# A nanobody against a secreted Venturia protein

A tyrosine on a strand of the target, a secreted protein from Venturia, lies where two loops of the starting nanobody meet. An asparagine from CDR1 and an aspartate and phenylalanine from CDR2 gather around it, while CDR3 covers neighboring strand and loop residues. Every structure here, like every gain, loss or tie, is computed rather than measured.

Target sequence: MKATVTIPLLLGSLAASTHAIGIRFCTDANFHGTCGTYNLPRNTCWNVPRPANDKISSLDTLGANCIFYKDAYCKGPSFKANGKKPTIPANMNDKISSVKCT

Starting nanobody: QVQLVESGGGLVQAGGSLRLSCAASGRTSSINEMGWFRQAPGKEREFVAAIDFFLGTTYYADSVKGRFTISRDNAKNTVYLQMNSLKPEDTAVYYCAARRFGGLGARDPEYYDYWGQGTQVTVSS

Predicted complex (target, then binder):
Amino acid sequence: MKATVTIPLLLGSLAASTHAIGIRFCTDANFHGTCGTYNLPRNTCWNVPRPANDKISSLDTLGANCIFYKDAYCKGPSFKANGKKPTIPANMNDKISSVKCT
Amino acid sequence: QVQLVESGGGLVQAGGSLRLSCAASGRTSSINEMGWFRQAPGKEREFVAAIDFFLGTTYYADSVKGRFTISRDNAKNTVYLQMNSLKPEDTAVYYCAARRFGGLGARDPEYYDYWGQGTQVTVSS
Repeated sequence: MKATVTIPLLLGSLAASTHAIGIRFCTDANFHGTCGTYNLPRNTCWNVPRPANDKISSLDTLGANCIFYKDAYCKGPSFKANGKKPTIPANMNDKISSVKCT
Repeated sequence: QVQLVESGGGLVQAGGSLRLSCAASGRTSSINEMGWFRQAPGKEREFVAAIDFFLGTTYYADSVKGRFTISRDNAKNTVYLQMNSLKPEDTAVYYCAARRFGGLGARDPEYYDYWGQGTQVTVSS
């Protein structure tokens, strides 16, 4: 039997190239209110749809490294997160309008 | 990947009602938003309605507000378009569409990744 397949390379290639990032959002602080997940592309500025951009008060990046921006197109005040954020920093004035994750 | 199948089209008198359905199958967990577009003969495809899968927020073209209602059955991955008070100008092929990432541009067909084959709606006077 020929062992011609290298499992680590195949798995690494599939995992790295195409997977969307799921980020969990909740409308109230401390993961209360309505919660759900948006899927977004890696390494690409993604705009939060209205009116959700005014409604996010807590989030969990579920292991992704993300920068969250007050304005669309990854502009304006921002904060970084990896993991749970039970509150949004005050400089965001209760808005997250775009996100870029890696 | 994702397949979308529309149903419910047909012929109806002006002032009447129809309900369109769009069933999604395949990798439906990747979908953030679904919507309806329509295309009349000789015209460009135009936005009708969309529903966001996080908050359930609905969006409508001005020409259909108050007459059409989009809704979703989460258990069946099915989106509906209830069309009331139909007018001859609503005559078109209606397309179901889905987008992976959503965001700004919900009214722009370029941001929709998956499309159904369409269902004809004809409103006679």

Numbering runs sequentially along each chain and follows no antibody scheme. The tyrosine is target Tyr38, and a short helix, Arg50 to Ala52, lies nearby. Each round makes substitutions in the parent, the best binder design so far.

## CDR1, CDR3 and the strand around target Asn39

Round 1 changes asparagine 32 to histidine in CDR1 and glycine 103 to histidine in CDR3. The predicted outcome for target engagement is a large loss. In the parent, Asn32 rests against target Tyr38 and Asn39 and hydrogen-bonds to the side chain and backbone of Asn39, while Gly103 grazes target Trp46, Asn47 and Pro49. The variant has no reliable pose, so crowding by either ring is only a guess.

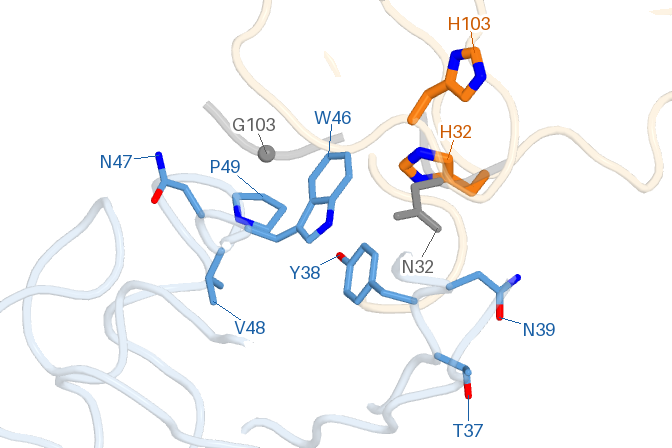
Asparagine 32 and glycine 103 to histidine near target Tyr38, Asn39 and Trp46, with old side chains gray, new ones orange and target residues blue. Only one of the repeated predictions is pictured each time, with dashes for its possible hydrogen bonds; the text counts only contacts that most of the models share.

Round 2 changes serine 30 to asparagine and isoleucine 31 to proline in CDR1, and glycine 105 to aspartate in CDR3. The variant is predicted to perform better than the parent, and replaces it. Binder Asn30 makes a backbone hydrogen bond to target Asn39, while Ser29 loses its own and Asn32 keeps only its bond to that residue's backbone. Binder Leu55 leaves target Thr34. Neither Pro31 nor Asp105 holds a steady contact, so the benefit may lie in loop shape.

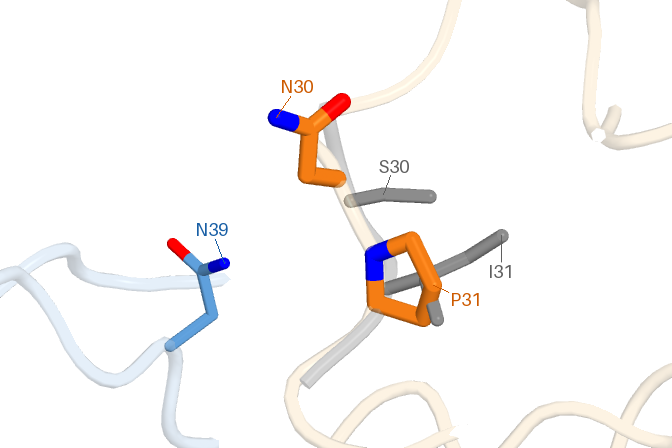
Serine 30 to asparagine and isoleucine 31 to proline, beside target Asn39.

Round 3 changes phenylalanine 101 to tryptophan and leucine 104 to isoleucine, both in CDR3. With these included, the binder is expected to fall far short of the parent. Binder Phe101 nestles among target Ala20, Asn39, Leu40 and Pro41, its backbone bonded to Trp46, and binder Leu104 meets target Asn47 and Tyr73. The variant cannot be placed with confidence. The larger indole or the branching of isoleucine may fit poorly.

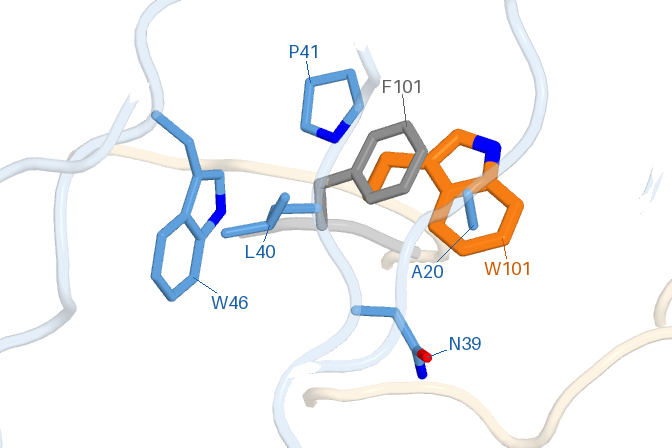
Phenylalanine 101 to tryptophan, laid onto the parent's pose, with target Ala20, Leu40 and Pro41.

Round 4 changes asparagine 30 to glutamine, phenylalanine 101 to leucine and glycine 103 to valine. The computed outcome is a loss. Binder Gln30 keeps the backbone bond to target Asn39, and Val103 only brushes target Trp46. Binder Leu101 still reaches target Ala20, Asn39 and Leu40 but loses Pro41 and the bond to Trp46, suggesting that it underfills this largely nonpolar patch.

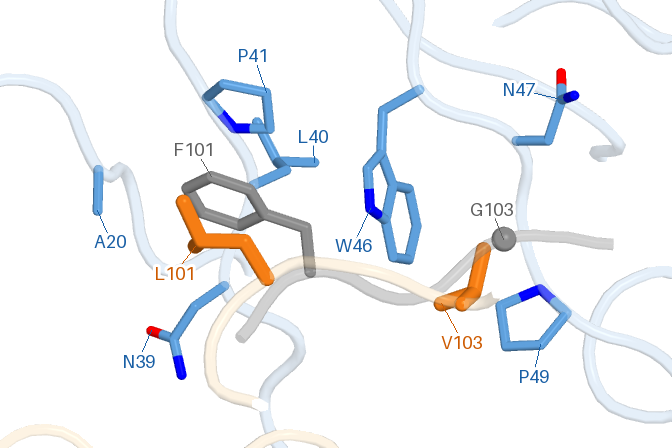
Phenylalanine 101 to leucine and glycine 103 to valine, with target Pro41, Trp46 and Pro49.

Round 5 changes serine 29 to glycine, asparagine 32 to tyrosine and glycine 102 to tyrosine. In the model, this variant performs far worse than the parent. Binder Ser29 and Gly102 only skim target Asn39 and Trp46 in the parent, whereas Asn32 bonds to the target strand. No dependable pose emerges, perhaps because the tyrosines need more room than these positions offer.

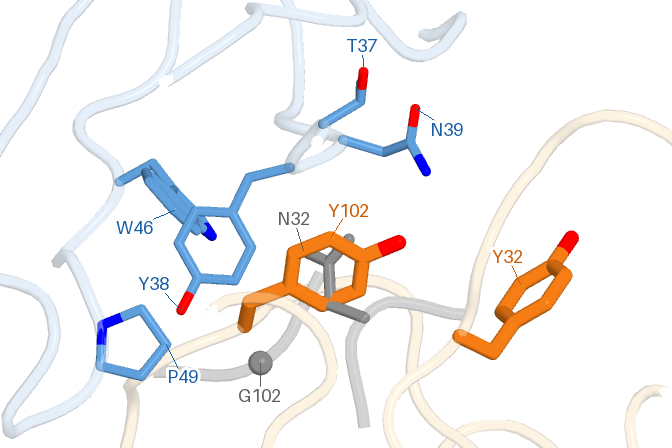
Glycine 102 and asparagine 32 to tyrosine, laid onto the parent's pose, with target Tyr38, Asn39 and Trp46.

## CDR2, CDR3 and the target helix

Round 6 changes arginine 107 to proline in CDR3. With it, the design is predicted to outbind the parent, and the proline is carried forward. Neither side chain touches the target steadily at this stage. Elsewhere, binder Asp52 and Tyr59 settle against target Pro51, and Leu55 regains target Thr34. Binder Tyr59 loses its bond to the target Arg50 backbone, and Leu104 leaves target Tyr73. Proline may stiffen the loop, or removing a positive charge near target Arg50 may help.

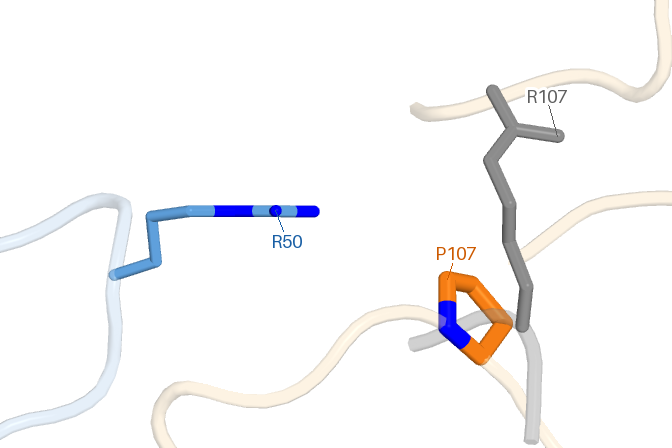
Arginine 107 to proline near target Arg50, with the old binder laid onto the new pose.

Round 7 changes glutamate 33 to valine in CDR1 and alanine 106 to valine in CDR3. The result for predicted binding is a large loss. Neither position has a steady target contact before or after, though binder Asp52 and Tyr59 both leave target Pro51. The contacts do little to explain so large a drop.

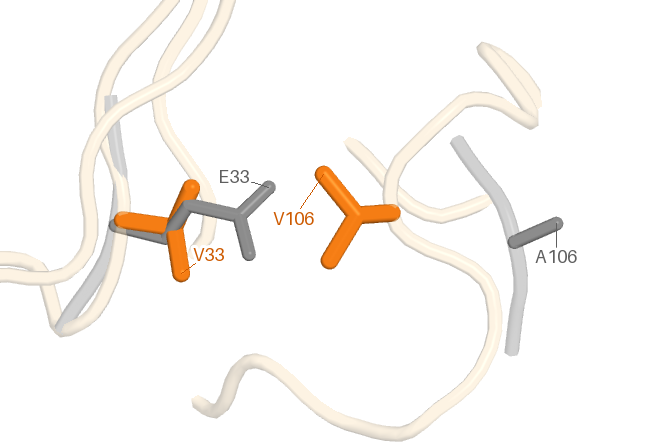
Glutamate 33 and alanine 106 to valine, with the old binder laid onto the new pose.

Round 8 changes aspartate 52 to arginine in CDR2 and glycine 103 to threonine. The variant is computed to fare far worse than the parent. Binder Asp52 hydrogen-bonds to target Tyr38 and lies against Pro51, while binder Gly103 grazes target Pro49 and Arg50. Arginine reverses the charge and threonine adds bulk, and either could explain the lack of a trustworthy pose.

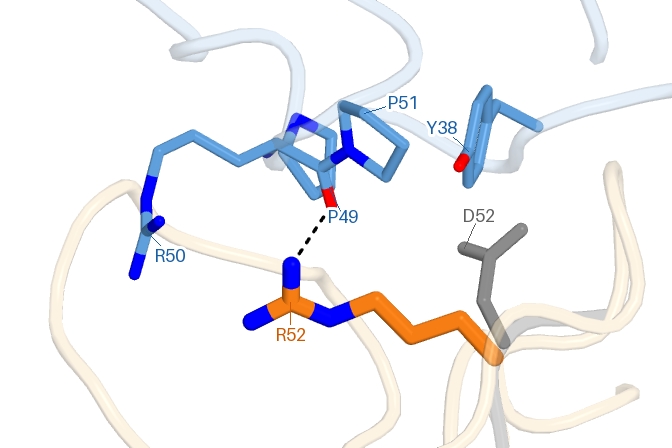
Aspartate 52 to arginine, with target Tyr38, Arg50 and Pro51.

Round 9 changes serine 29 to phenylalanine, alanine 106 to valine and aspartate 108 to glutamate. With these, predicted binding tracks the parent closely, and the parent stays. Binder Phe29 gives up the serine's faint contacts, and Val106 and Glu108 remain off the target, which may be why they are tolerated. A new backbone bond from binder Leu104 to target Arg50 brings no net gain.

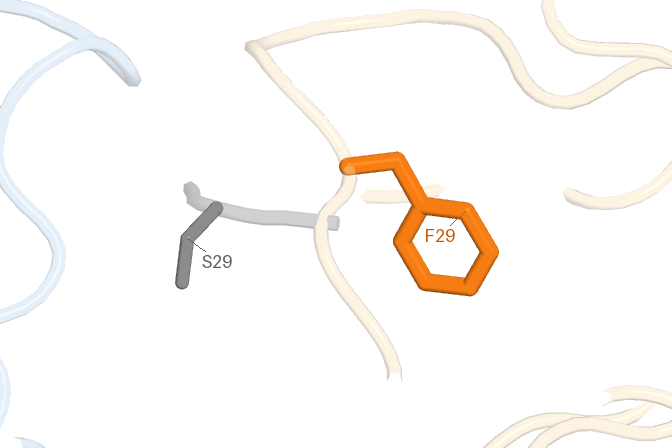
Serine 29 to phenylalanine, with the old binder laid onto the new pose.

Round 10 changes only aspartate 52 to asparagine. The predicted outcome is a large loss. The parent's contacts with target Tyr38 and Pro51 give way to an uncertain pose. Because asparagine is nearly the same size, the charged carboxylate probably matters, perhaps as a stronger acceptor for the tyrosine hydroxyl.

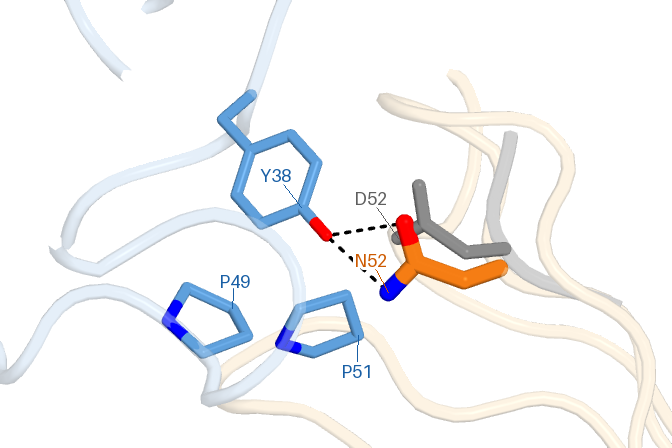
Aspartate 52 to asparagine, with target Tyr38, Pro49 and Pro51.

Round 11 changes aspartate 52 to valine. Against the target, the modelled variant performs far worse than the parent. Binder Val52 touches target Pro49 instead of Tyr38 and Pro51, and its side chain cannot hydrogen-bond. Bonds regained by binder Asn32 and Tyr59 do not compensate, which again points to the carboxylate.

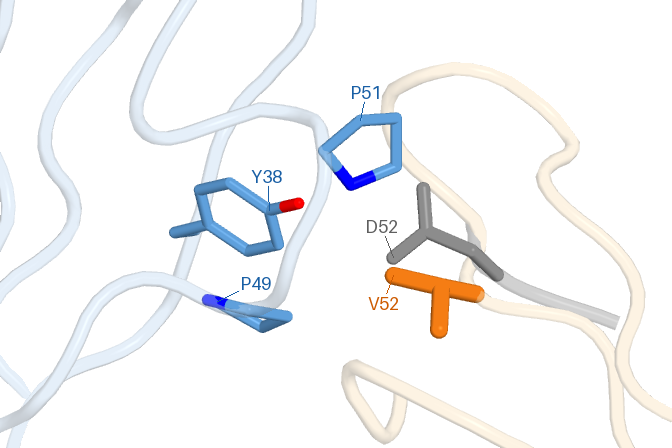
Aspartate 52 to valine, with target Tyr38, Pro49 and Pro51.

Round 12 changes alanine 106 to valine alone. With it, the binder is expected to match the parent, which is retained. Val106 has no steady contact, and a bond from binder Arg100 to the target Thr18 backbone disappears at no evident cost. This implicates glutamate 33 to valine in round 7, possibly because Glu33 supports the binder's own loops.

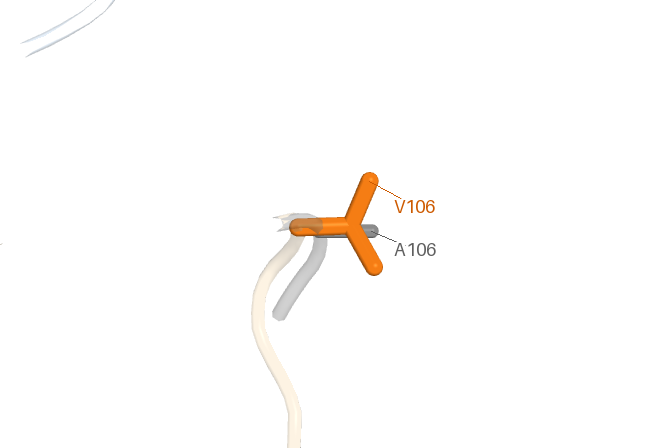
Alanine 106 to valine, with the old binder laid onto the new pose.

Round 13 changes leucine 55 to methionine in CDR2 and alanine 106 to tryptophan. The computed effect on engagement is a loss. Binder Met55 keeps target Thr34, Pro51 and Ala52 but trades Lys55 for Thr27. Binder Trp106 brushes target Arg50, to which the Leu104 backbone now bonds. The cost could come from methionine's flexibility or tryptophan's bulk.

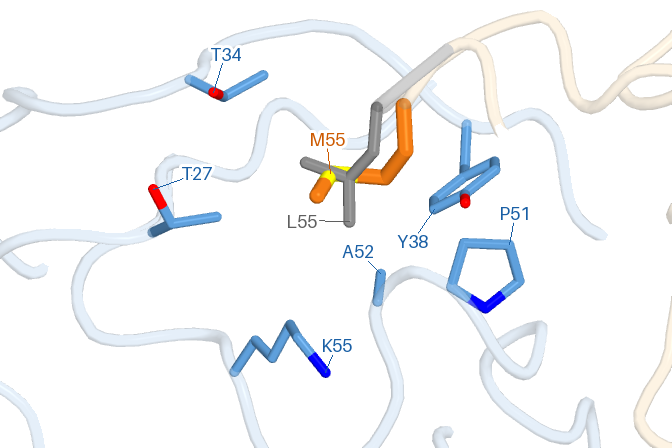
Leucine 55 to methionine, with target Thr27, Thr34, Ala52 and Lys55.

## The surface from target Pro41 to Tyr73

Round 14 changes asparagine 30 to serine, phenylalanine 101 to tyrosine and aspartate 105 to glycine. The variant is predicted to do far worse than the parent. Binder Ser30 keeps the backbone bond to target Asn39, and Gly105 stays off the target. Tyr101 keeps the ring's packing but loses the bond to target Trp46, and binder Tyr59, Arg100 and Leu104 also lose contacts. The added hydroxyl may displace CDR3, although the two reversions could contribute.

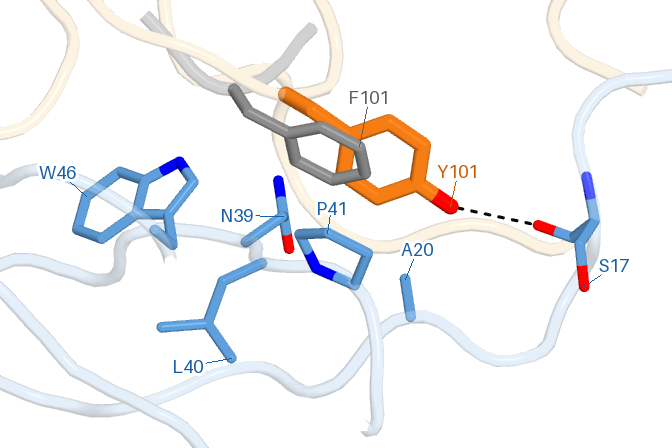
Phenylalanine 101 to tyrosine, with target Ser17, Ala20, Pro41 and Trp46.

Round 15 changes tyrosine 59 to glycine in CDR2 and phenylalanine 101 to asparagine. Carrying both, the binder is expected to trail the parent by a wide margin. The substitutions remove the ring against target Pro51 and the ring beside target Leu40 and Pro41. No convincing pose remains, plausibly for lack of nonpolar packing.

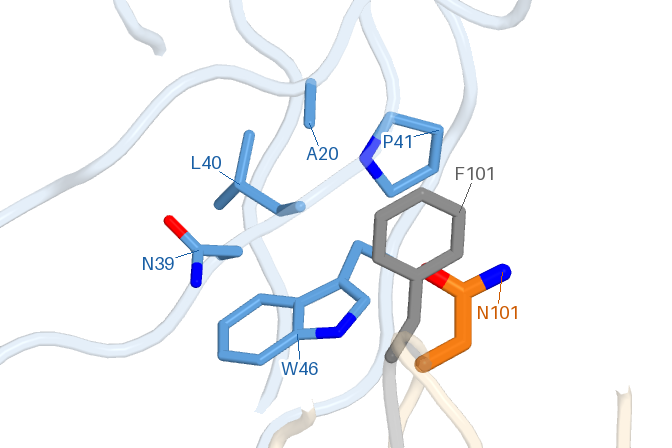
Phenylalanine 101 to asparagine, laid onto the parent's pose, with target Ala20, Leu40 and Pro41.

Round 16 changes leucine 104 to tryptophan and tyrosine 112 to proline, both in CDR3. The predicted outcome is an improvement, and this design becomes the parent. Position 104 lets go of target Asn47, and neither new residue holds a steady contact. However, binder Asp105 gains a salt bridge to target Arg50. Binder Asp52 and Leu55 leave target Pro51, and Leu55 also leaves target Thr34. Either substitution may reshape CDR3 to bring the charges together.

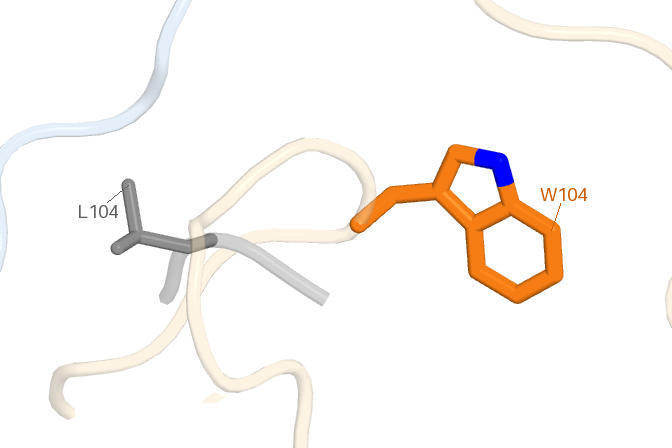
Leucine 104 to tryptophan, with the old binder laid onto the new pose.

Round 17 changes aspartate 52 to asparagine, aspartate 105 to glutamate and aspartate 108 to tyrosine. The variant's computed performance is far below the parent's. In the parent, Asp105 lies against target Arg50 and Pro51, holding Arg50 by both charge and backbone, while Asp108 grazes target Asn47 and Tyr73. The variant has no reliable pose. Asparagine at 52 does this alone in round 10, so little can be learned about the other substitutions.

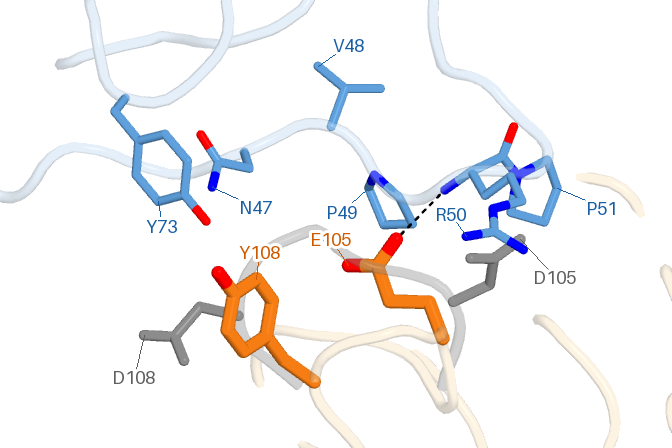
Aspartate 105 to glutamate and aspartate 108 to tyrosine, with target Asn47, Arg50 and Tyr73.

Round 18 changes serine 29 to leucine, asparagine 32 to histidine and proline 107 to serine. With these, the binder is predicted to underperform the parent severely. The parent's Pro107 now rests on target Asn47, Ala72 and Tyr73, with a backbone bond to Tyr73. Binder Asn32 still bonds to target Asn39, which Ser29 only skims. The variant's placement is uncertain, as in round 1, which also has His32, though losing the proline may matter too.

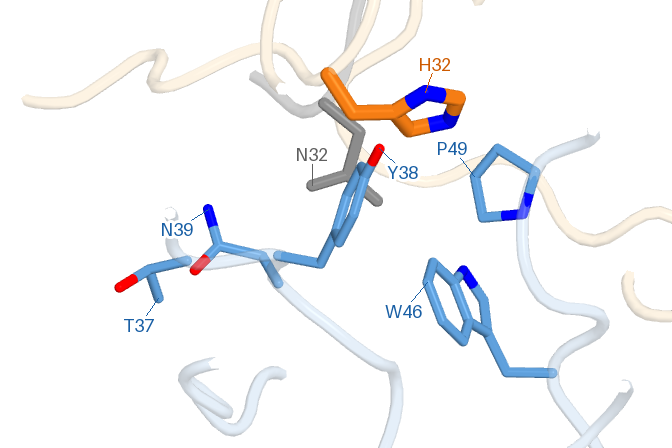
Asparagine 32 to histidine, with target Thr37, Tyr38 and Asn39.

## The whole interface

The best design comes from round 16. It carries serine 30 to asparagine, isoleucine 31 to proline, leucine 104 to tryptophan, glycine 105 to aspartate, arginine 107 to proline and tyrosine 112 to proline. It is predicted to be far better than the start, with moderate confidence in its interface.

Final sequence: QVQLVESGGGLVQAGGSLRLSCAASGRTSNPNEMGWFRQAPGKEREFVAAIDFFLGTTYYADSVKGRFTISRDNAKNTVYLQMNSLKPEDTAVYYCAARRFGGWDAPDPEYPDYWGQGTQVTVSS

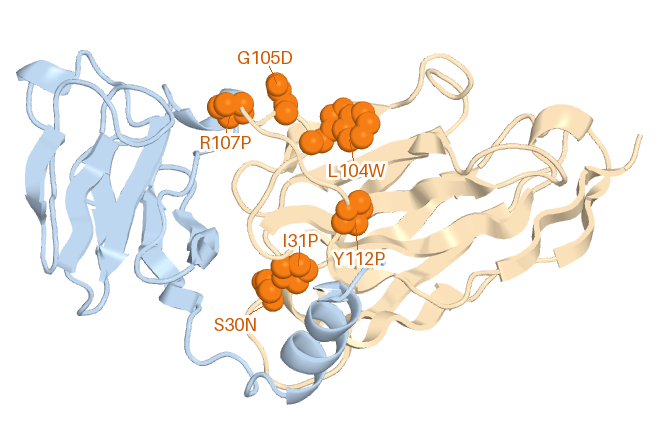
The final complex, with the target pale blue, the binder pale orange and side chains that differ from the start as orange spheres.

The predictions favor a binder with aspartate at 52 to hydrogen-bond to target Tyr38. On the weaker evidence of combined substitutions, they also favor a compact asparagine at 32 against the target Asn39 backbone, and phenylalanine at 101 against target Ala20, Leu40 and Pro41. Binder Phe54, never varied, spreads its ring from target Phe25 to Tyr38, while binder Leu55 and Thr57 meet the helix. In CDR3, the favored design pairs Asp105 with target Arg50, bonds the Ala106 backbone to the same residue, and sets Pro107 against target Tyr73.

The predictions disfavor replacing the carboxylate at 52, and probably also placing rings at 32, changing the size or polarity of Phe101, or putting valine at 33. Every variant that enlarges Gly102 or Gly103 fares worse, though always alongside other substitutions. The predicted gains all involve loop positions with little direct contact, which suggests keeping the central contacts and adjusting the loops that present them.